The target was the ribonuclease P protein component from Candidatus Saccharibacteria.

Target sequence: MIASKYRFHGHGSLKFLYKNGQAVRSRYFTVRYITNSRRQQPRFAVVISKKVHKSAVGRNRIRRQVYERLRVDVLPRVKNVDIAVIVTNGEALSLAPGDLKSSLDAIFTQIIA

Starting minibinder sequence: GPQEMLDILLFANEQSDYPPELKKFVENIAENGSAEEAKKVLAKAQNPGAVEELREKYKDQMSDDDAKEFISFLIDILKLVIEIREAEAQ

This is the structural model for those sequences.
Amino acid sequence: MIASKYRFHGHGSLKFLYKNGQAVRSRYFTVRYITNSRRQQPRFAVVISKKVHKSAVGRNRIRRQVYERLRVDVLPRVKNVDIAVIVTNGEALSLAPGDLKSSLDAIFTQIIA
Amino acid sequence: GPQEMLDILLFANEQSDYPPELKKFVENIAENGSAEEAKKVLAKAQNPGAVEELREKYKDQMSDDDAKEFISFLIDILKLVIEIREAEAQ
């Protein structure tokens, strides 16, 4: 549900983020991020592979949930940064909304300090 | 590692405006392709005429720049697939 202008388009900027960004790891997520001083607004991606969860419906559900947390909790607090949230553990799909929020908050406290 | 990069590039493929049949081709070779199959496609993609052949086939959907970008993207994917499959064989 995050607006298109806050999403990655094309593969080059995601590849750059992966190669050059910092990572914060948790039980359910790895968040990679990098400062992008050329941009005046952030970009977000939420990545989940079939190895983590086979169902496309399930992958789209968790993507929507994570994008909503990013829209509400992170977007107002960042500007010159590219961020990828990588879902690394399928148990994330079973998290209650409050637990999902708390898990992401713990990570983004480290990033936005 | 290379699997995390492949996952990121497959996300980029899913979000791209490339023709649907090309997106399906990328997804299939990344998920189901052997190292041998990926090497055959890689050799074809690296041929000097590959970009022009793709542009002609999809000229209603792709600019010359789009075709160049797709071929570069495909090469990145194939190299990762080969690396991953060969590591699994050890």

Every structure and binding outcome described here was predicted by computation, and none was measured.

The first mutant carried A12D, in helix 1 of the binder, where Ala12 rested against the target's His11. Relative to the starting design, the mutation was predicted to reduce binding sharply. The mutant could not be placed reliably on the target, so there were no new contacts to inspect. A larger, charged side chain may simply not have fitted where a methyl group had sat. The starting design remained the incumbent, the best design so far and the parent of the next mutant.

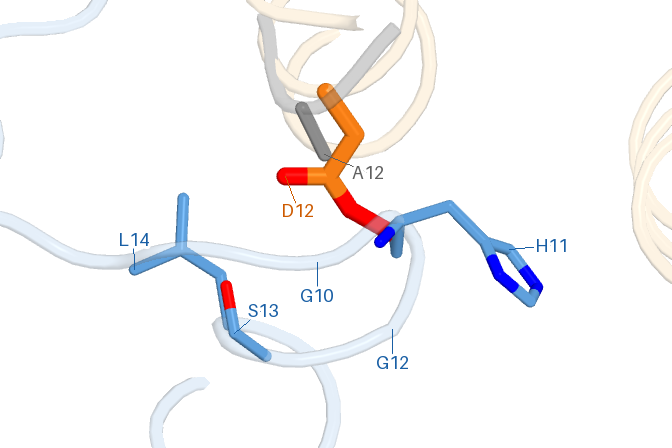
A12D beside target Gly10 to Leu14, with the old side chain in gray, the new one in orange and target residues in blue. Throughout, dashed lines are the polar contacts of just the one model drawn; the text counts only contacts that most of the models share.

E4Y changed the binder's Glu4, a helix 1 residue that lay against target Tyr18 and Ile86 and formed a salt bridge with Arg32. When it was introduced, the modelled complex was weaker. Tyrosine kept only the Tyr18 contact. A neutral ring cannot pair with arginine as a carboxylate does, which probably explained part of the loss.

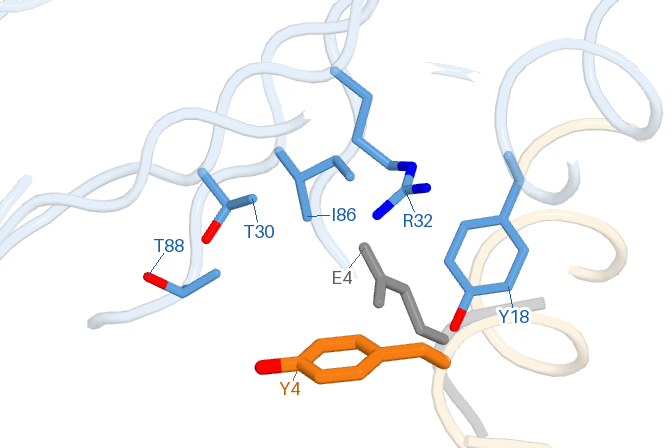
E4Y with target Tyr18, Arg32 and Ile86.

One turn along the helix, I8L altered Ile8, which touched the target's Leu14 and Tyr18. With leucine swapped in, the binder ended up with about the same predicted affinity as the incumbent. Leu8 kept Tyr18 and exchanged Leu14 for Val47 and Ile86, apparently an even trade within a hydrophobic patch. Ile8 stayed, since a tie did not displace the incumbent.

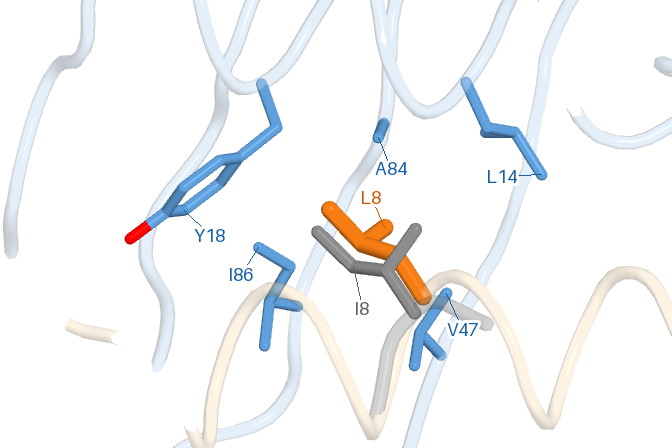
I8L among target Leu14, Tyr18, Val47 and Ile86.

In helix 5, D76Q replaced an aspartate that formed a salt bridge with target Lys15. Carrying this mutation, the design was expected to bind more weakly than the incumbent. Gln76 still touched Lys15 and hydrogen-bonded to it, while the binder's Leu9 lost contact with target His11. A neutral hydrogen bond was probably a poor substitute for the charge pair.

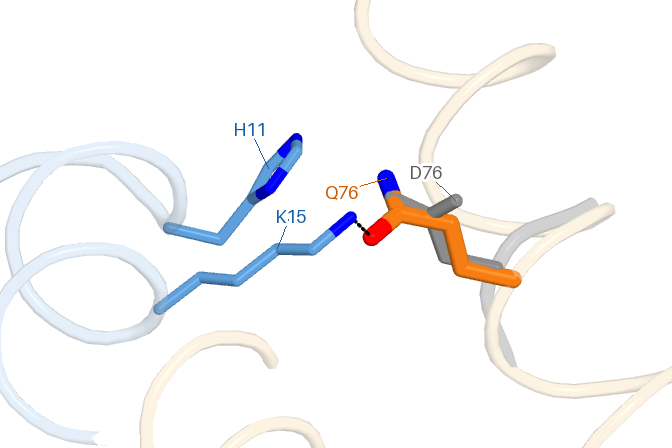
D76Q with target His11 and Lys15.

G1W put a large ring at the binder's N-terminus, where the backbone of Gly1 hydrogen-bonded to target Tyr18. According to the model, it probably lowered affinity. The backbone bond survived, but the ring found no partner. Elsewhere, binder Met5 lost target Lys19, and binder Asp76 settled against target Lys15. The added bulk may have disturbed the start of the helix for little return.

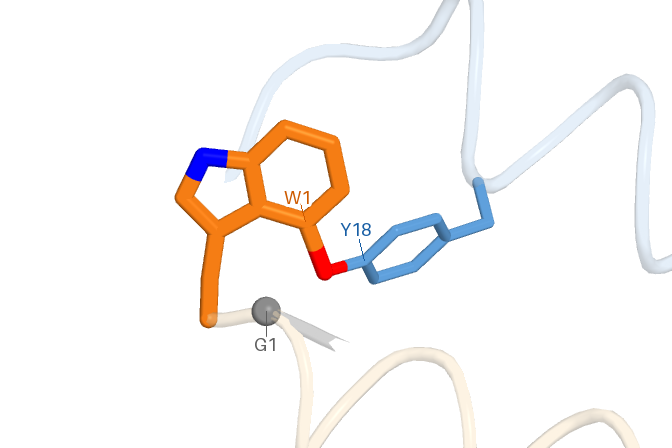
G1W next to target Tyr18.

F73L exchanged the helix 5 phenylalanine that leaned on the target's His11. Its predicted effect, relative to the incumbent, was to improve binding. Leu73 maintained that contact, and the binder's Asp76 gained a hydrogen bond to the same histidine. A smaller, still nonpolar side chain plausibly let His11 sit more comfortably against helix 5. This mutant became the incumbent.

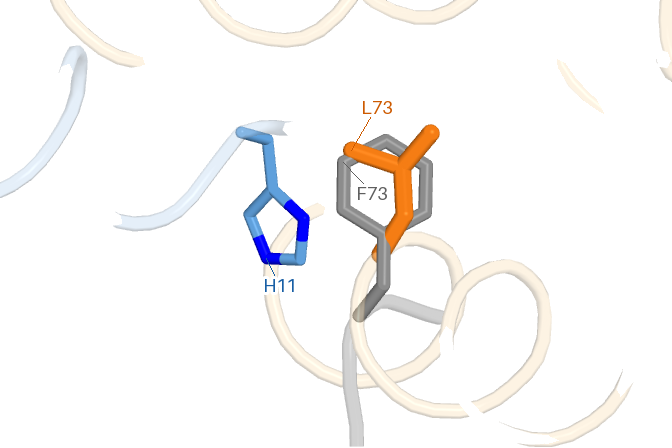
F73L against target His11.

L73Q then made the same position polar, replacing the leucine that touched target His11. Once it was introduced, the computed complex was weaker. Gln73 also lay against His11, so the contacts alone did not explain the difference. One possibility is that partly burying an amide cost interactions with water that the interface did not repay.

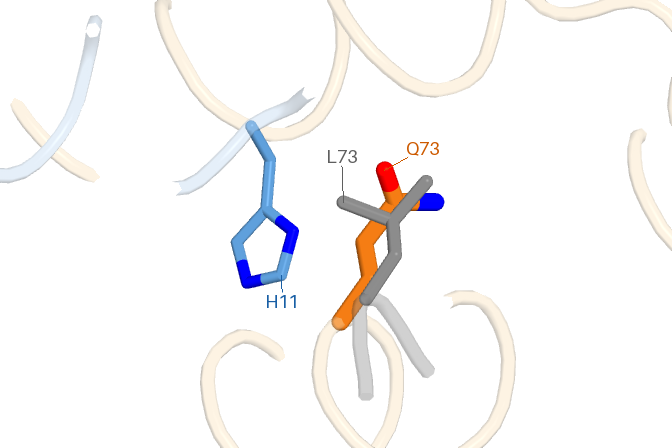
L73Q beside target His11.

Back in helix 1, M5W enlarged Met5, which lay across target Lys15, Tyr18 and Lys19. With tryptophan in place, the design came out as a weaker binder in the prediction. Trp5 touched Leu14, Lys15 and Tyr18. Binder Glu4 gained a salt bridge to target Arg25 and binder Ile8 reached target Ile86, but the hydrogen bond from binder Asp76 to target His11 disappeared. The bulky ring may have shifted the binder, a reminder that added contacts need not mean a better fit.

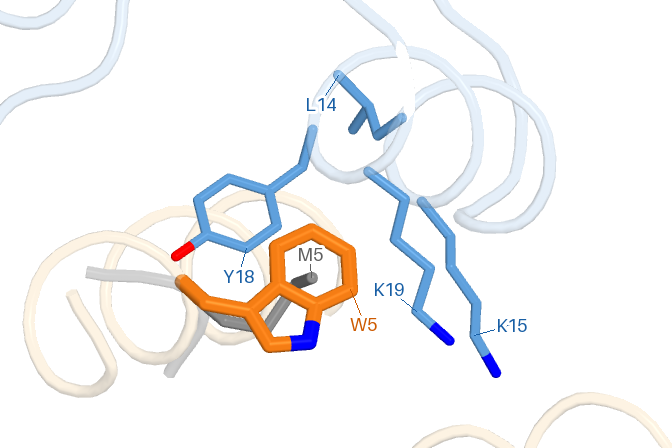
M5W with target Leu14, Lys15, Tyr18 and Lys19.

F11D placed a charge where the binder's Phe11, in helix 1, covered target Leu14, Ala45, Val46 and Val47. The design carrying it was predicted to bind about as well as the incumbent. Asp11 kept Val47, hydrogen-bonded to the backbone of target Ile48 and formed a salt bridge with target Arg63. Binder Gln15 also met Arg63, while binder Ala12 lost target His11. New polar interactions seem to have offset the lost hydrophobic packing. Phe11 was retained.

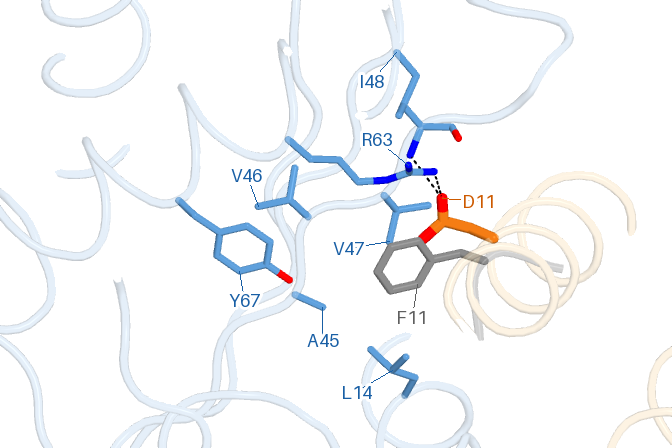
F11D among target Leu14, Ala45 to Ile48, and Arg63.

E69R reversed the charge of a helix 5 residue that only grazed target Gly10 and His11. By the model's account, it probably left affinity unchanged. Arg69 merely brushed His11, so neither side chain appeared engaged enough to matter in this design, and Glu69 stayed.

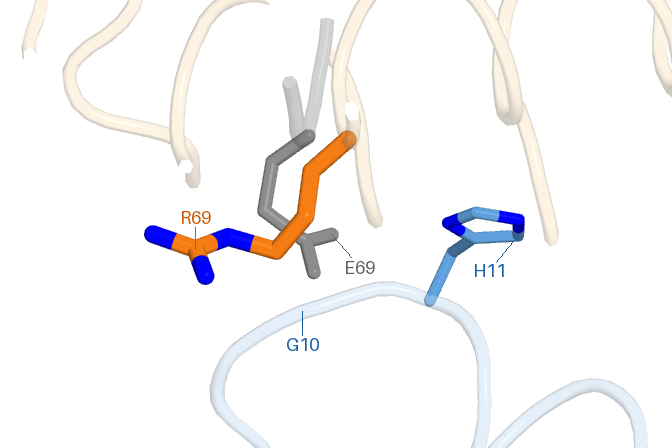
E69R near target Gly10 and His11.

E4W returned to the binder's Glu4, with its packing against target Tyr18 and Ile86 and its salt bridge to Arg32. The computed effect was to reduce binding relative to the incumbent. Trp4 touched Tyr18, Ile86 and Thr88 but could not replace the salt bridge. Together with the tyrosine mutant, this suggested that charge was worth more here than aromatic surface.

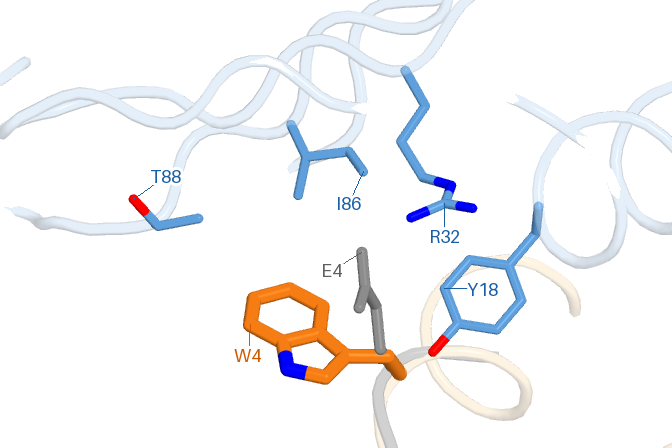
E4W with target Tyr18, Arg32, Ile86 and Thr88.

G1W was tried again, now alongside Leu73, replacing the glycine whose backbone bonded to target Tyr18. When it was introduced, the predicted complex was weaker. The backbone bond again persisted, but binder Glu4 lost its salt bridge to target Arg32 and gained a hydrogen bond to Tyr18. In both backgrounds, the tryptophan seemed to unsettle a neighbouring residue.

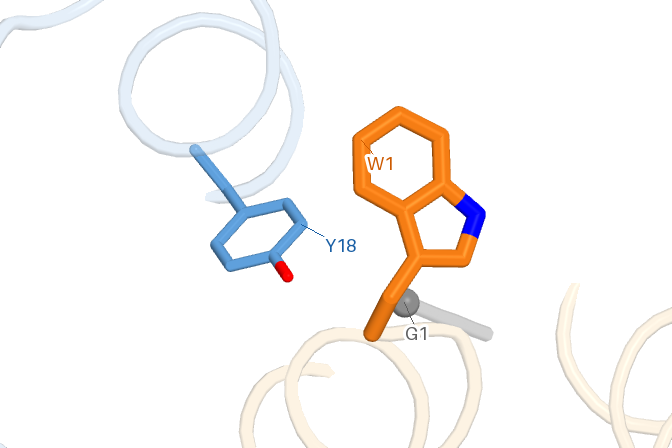
G1W beside target Tyr18.

M5L substituted leucine for the binder methionine that spanned target Lys15, Tyr18 and Lys19. With this swap, the design ended up a stronger binder in the model. Leu5 kept Lys15 and Tyr18 and gave up Lys19, so no new contact accounted for the gain. Leucine has fewer rotatable bonds than methionine and may have filled the site at a smaller cost in flexibility. The design with F73L and M5L became the incumbent.

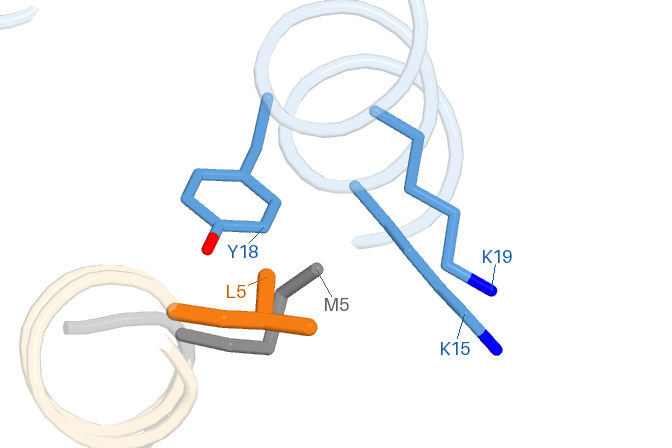
M5L with target Lys15, Tyr18 and Lys19.

D7L removed the charge from Asp7, a helix 1 residue that sat against Ser49 in a target loop. Carrying it, the design was predicted to be a weaker binder than the incumbent. Leu7 touched the same serine, leaving no obvious explanation in the contacts. A polar loop that continues into two lysines may suit an acid better than a hydrocarbon.

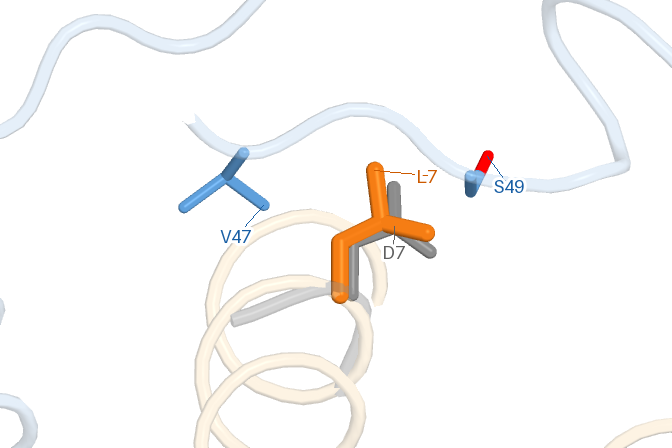
D7L near target Val47 and Ser49.

L73Q was repeated on the new incumbent, where Leu73 still rested on target His11. The model indicated that it probably lowered affinity. Glutamine once more preserved the contact, which strengthened the inference that this position needed nonpolar character as well as reach.

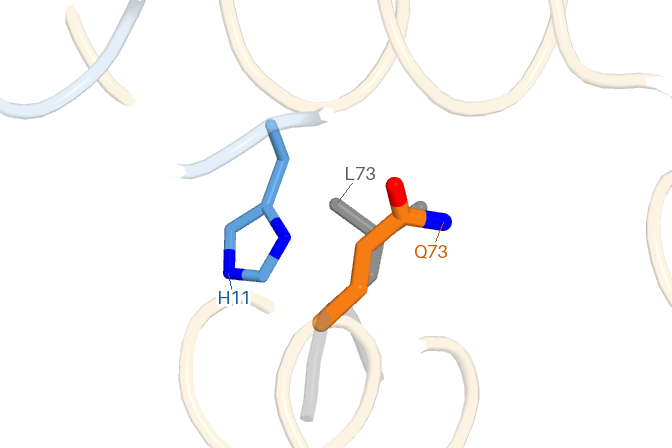
L73Q against target His11.

D76W replaced the binder's Asp76, which by now hydrogen-bonded to target His11 as well as touching Lys15 and forming a salt bridge with it. The mutation was predicted to reduce binding compared with the incumbent. Trp76 lay against Lys15 without either polar interaction, and binder Leu9 moved from His11 to Lys15. As with glutamine, losing the carboxylate was the likely cost.

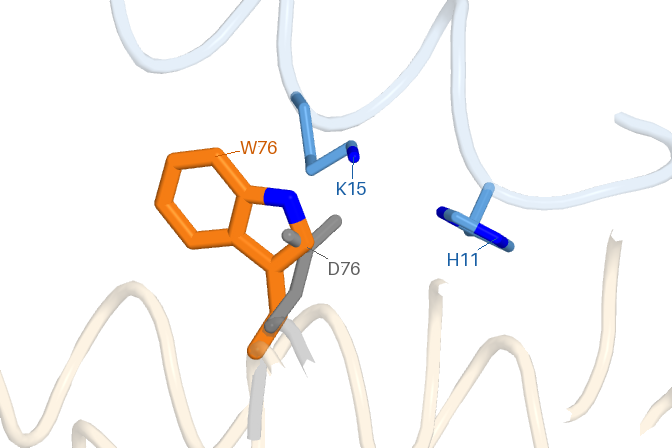
D76W with target His11 and Lys15.

In helix 2, N28D changed an asparagine that had no lasting contact with the target. With the mutation introduced, the modelled complex was about as tight as before. Asp28 found no consistent partner either, so its charge was presumably too remote to help, and it was not kept.

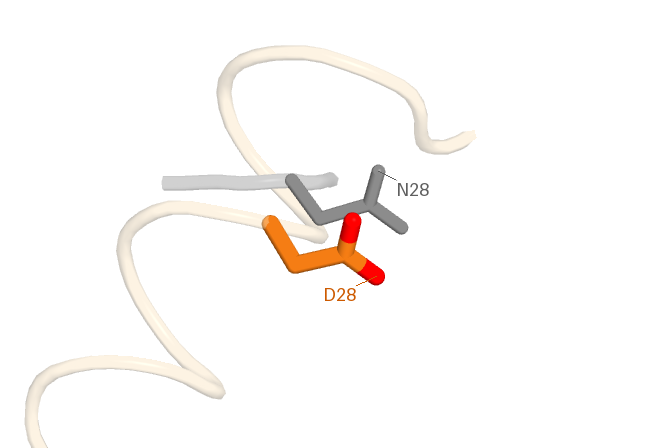
N28D, with no target residue near enough to be drawn.

L5I exchanged the binder's Leu5, which lay against target Lys15 and Tyr18, for its isomer. After the swap, the design ended up a far weaker binder in the prediction. Ile5 touched both residues and Lys19 too, but other contacts suffered. Binder Glu4 lost target Arg32 and Ile86 while gaining a hydrogen bond to Tyr18, and binder Asp76 no longer packed against Lys15. Isoleucine branches right beside the backbone, which may have forced helix 1 to sit differently on the target.

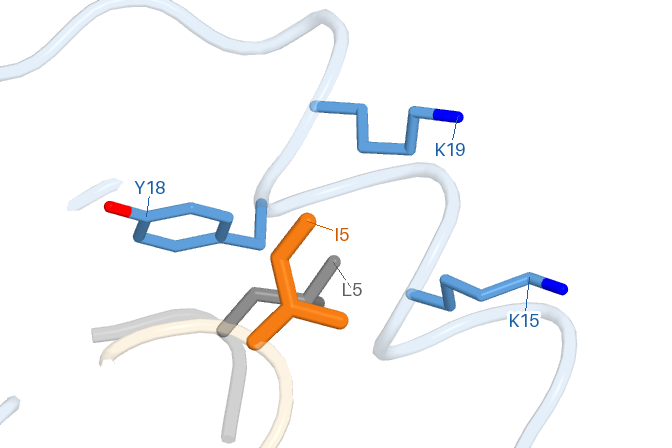
L5I with target Lys15, Tyr18 and Lys19.

L73M put an unbranched side chain in place of the binder leucine touching target His11. Carrying it, the design was expected to bind much like the incumbent. Met73 held the same contact, consistent with a site that accepted a medium-sized nonpolar residue of either shape. Leu73 was kept.

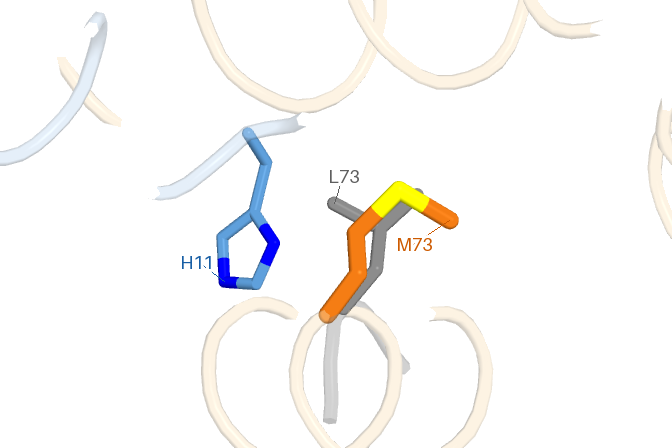
L73M next to target His11.

The best design overall carried F73L and M5L. It was predicted to bind far better than the starting design, and its interface was modelled with confidence.

Final sequence: GPQELLDILLFANEQSDYPPELKKFVENIAENGSAEEAKKVLAKAQNPGAVEELREKYKDQMSDDDAKEFISLLIDILKLVIEIREAEAQ

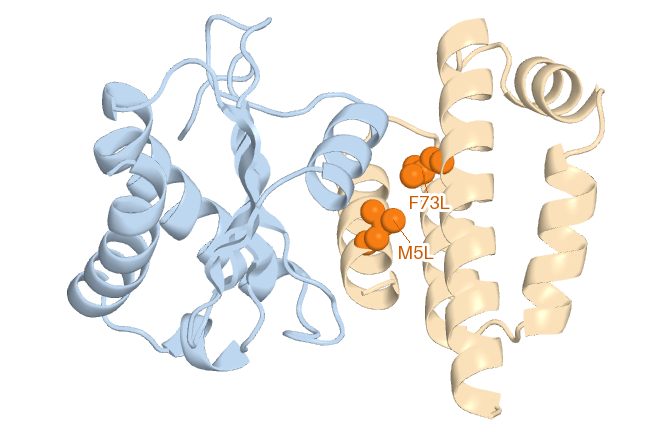
The whole final complex, with the target in pale blue, the binder in pale orange and the side chains that differ from the start as orange spheres.

The predictions favored a binder that laid helix 1 across the target's Leu14, Tyr18, Val47 and Ile86, with acidic residues meeting the basic side chains around that patch. In the final model, binder Glu4 paired with target Arg25 and Arg32, and binder Asp76 engaged target Lys15 and His11. Both acids fared better than every replacement tried. Binder Glu14 paired with target Arg59 and Arg63, and binder Glu27 and Glu31 with target Lys50, though these positions were never varied.

For packing, the predictions favored leucine at binder position 5, isoleucine or leucine at 8, and leucine or methionine at 73. They preferred aspartate to leucine at 7 and strongly preferred alanine to aspartate at 12, while position 11 accepted either phenylalanine's packing or aspartate's polar bonds. They argued against tryptophan at 1, 4, 5 or 76, glutamine at 73 and especially isoleucine at 5. On this target, the models rewarded well-shaped side chains of modest size that left the surrounding salt bridges intact.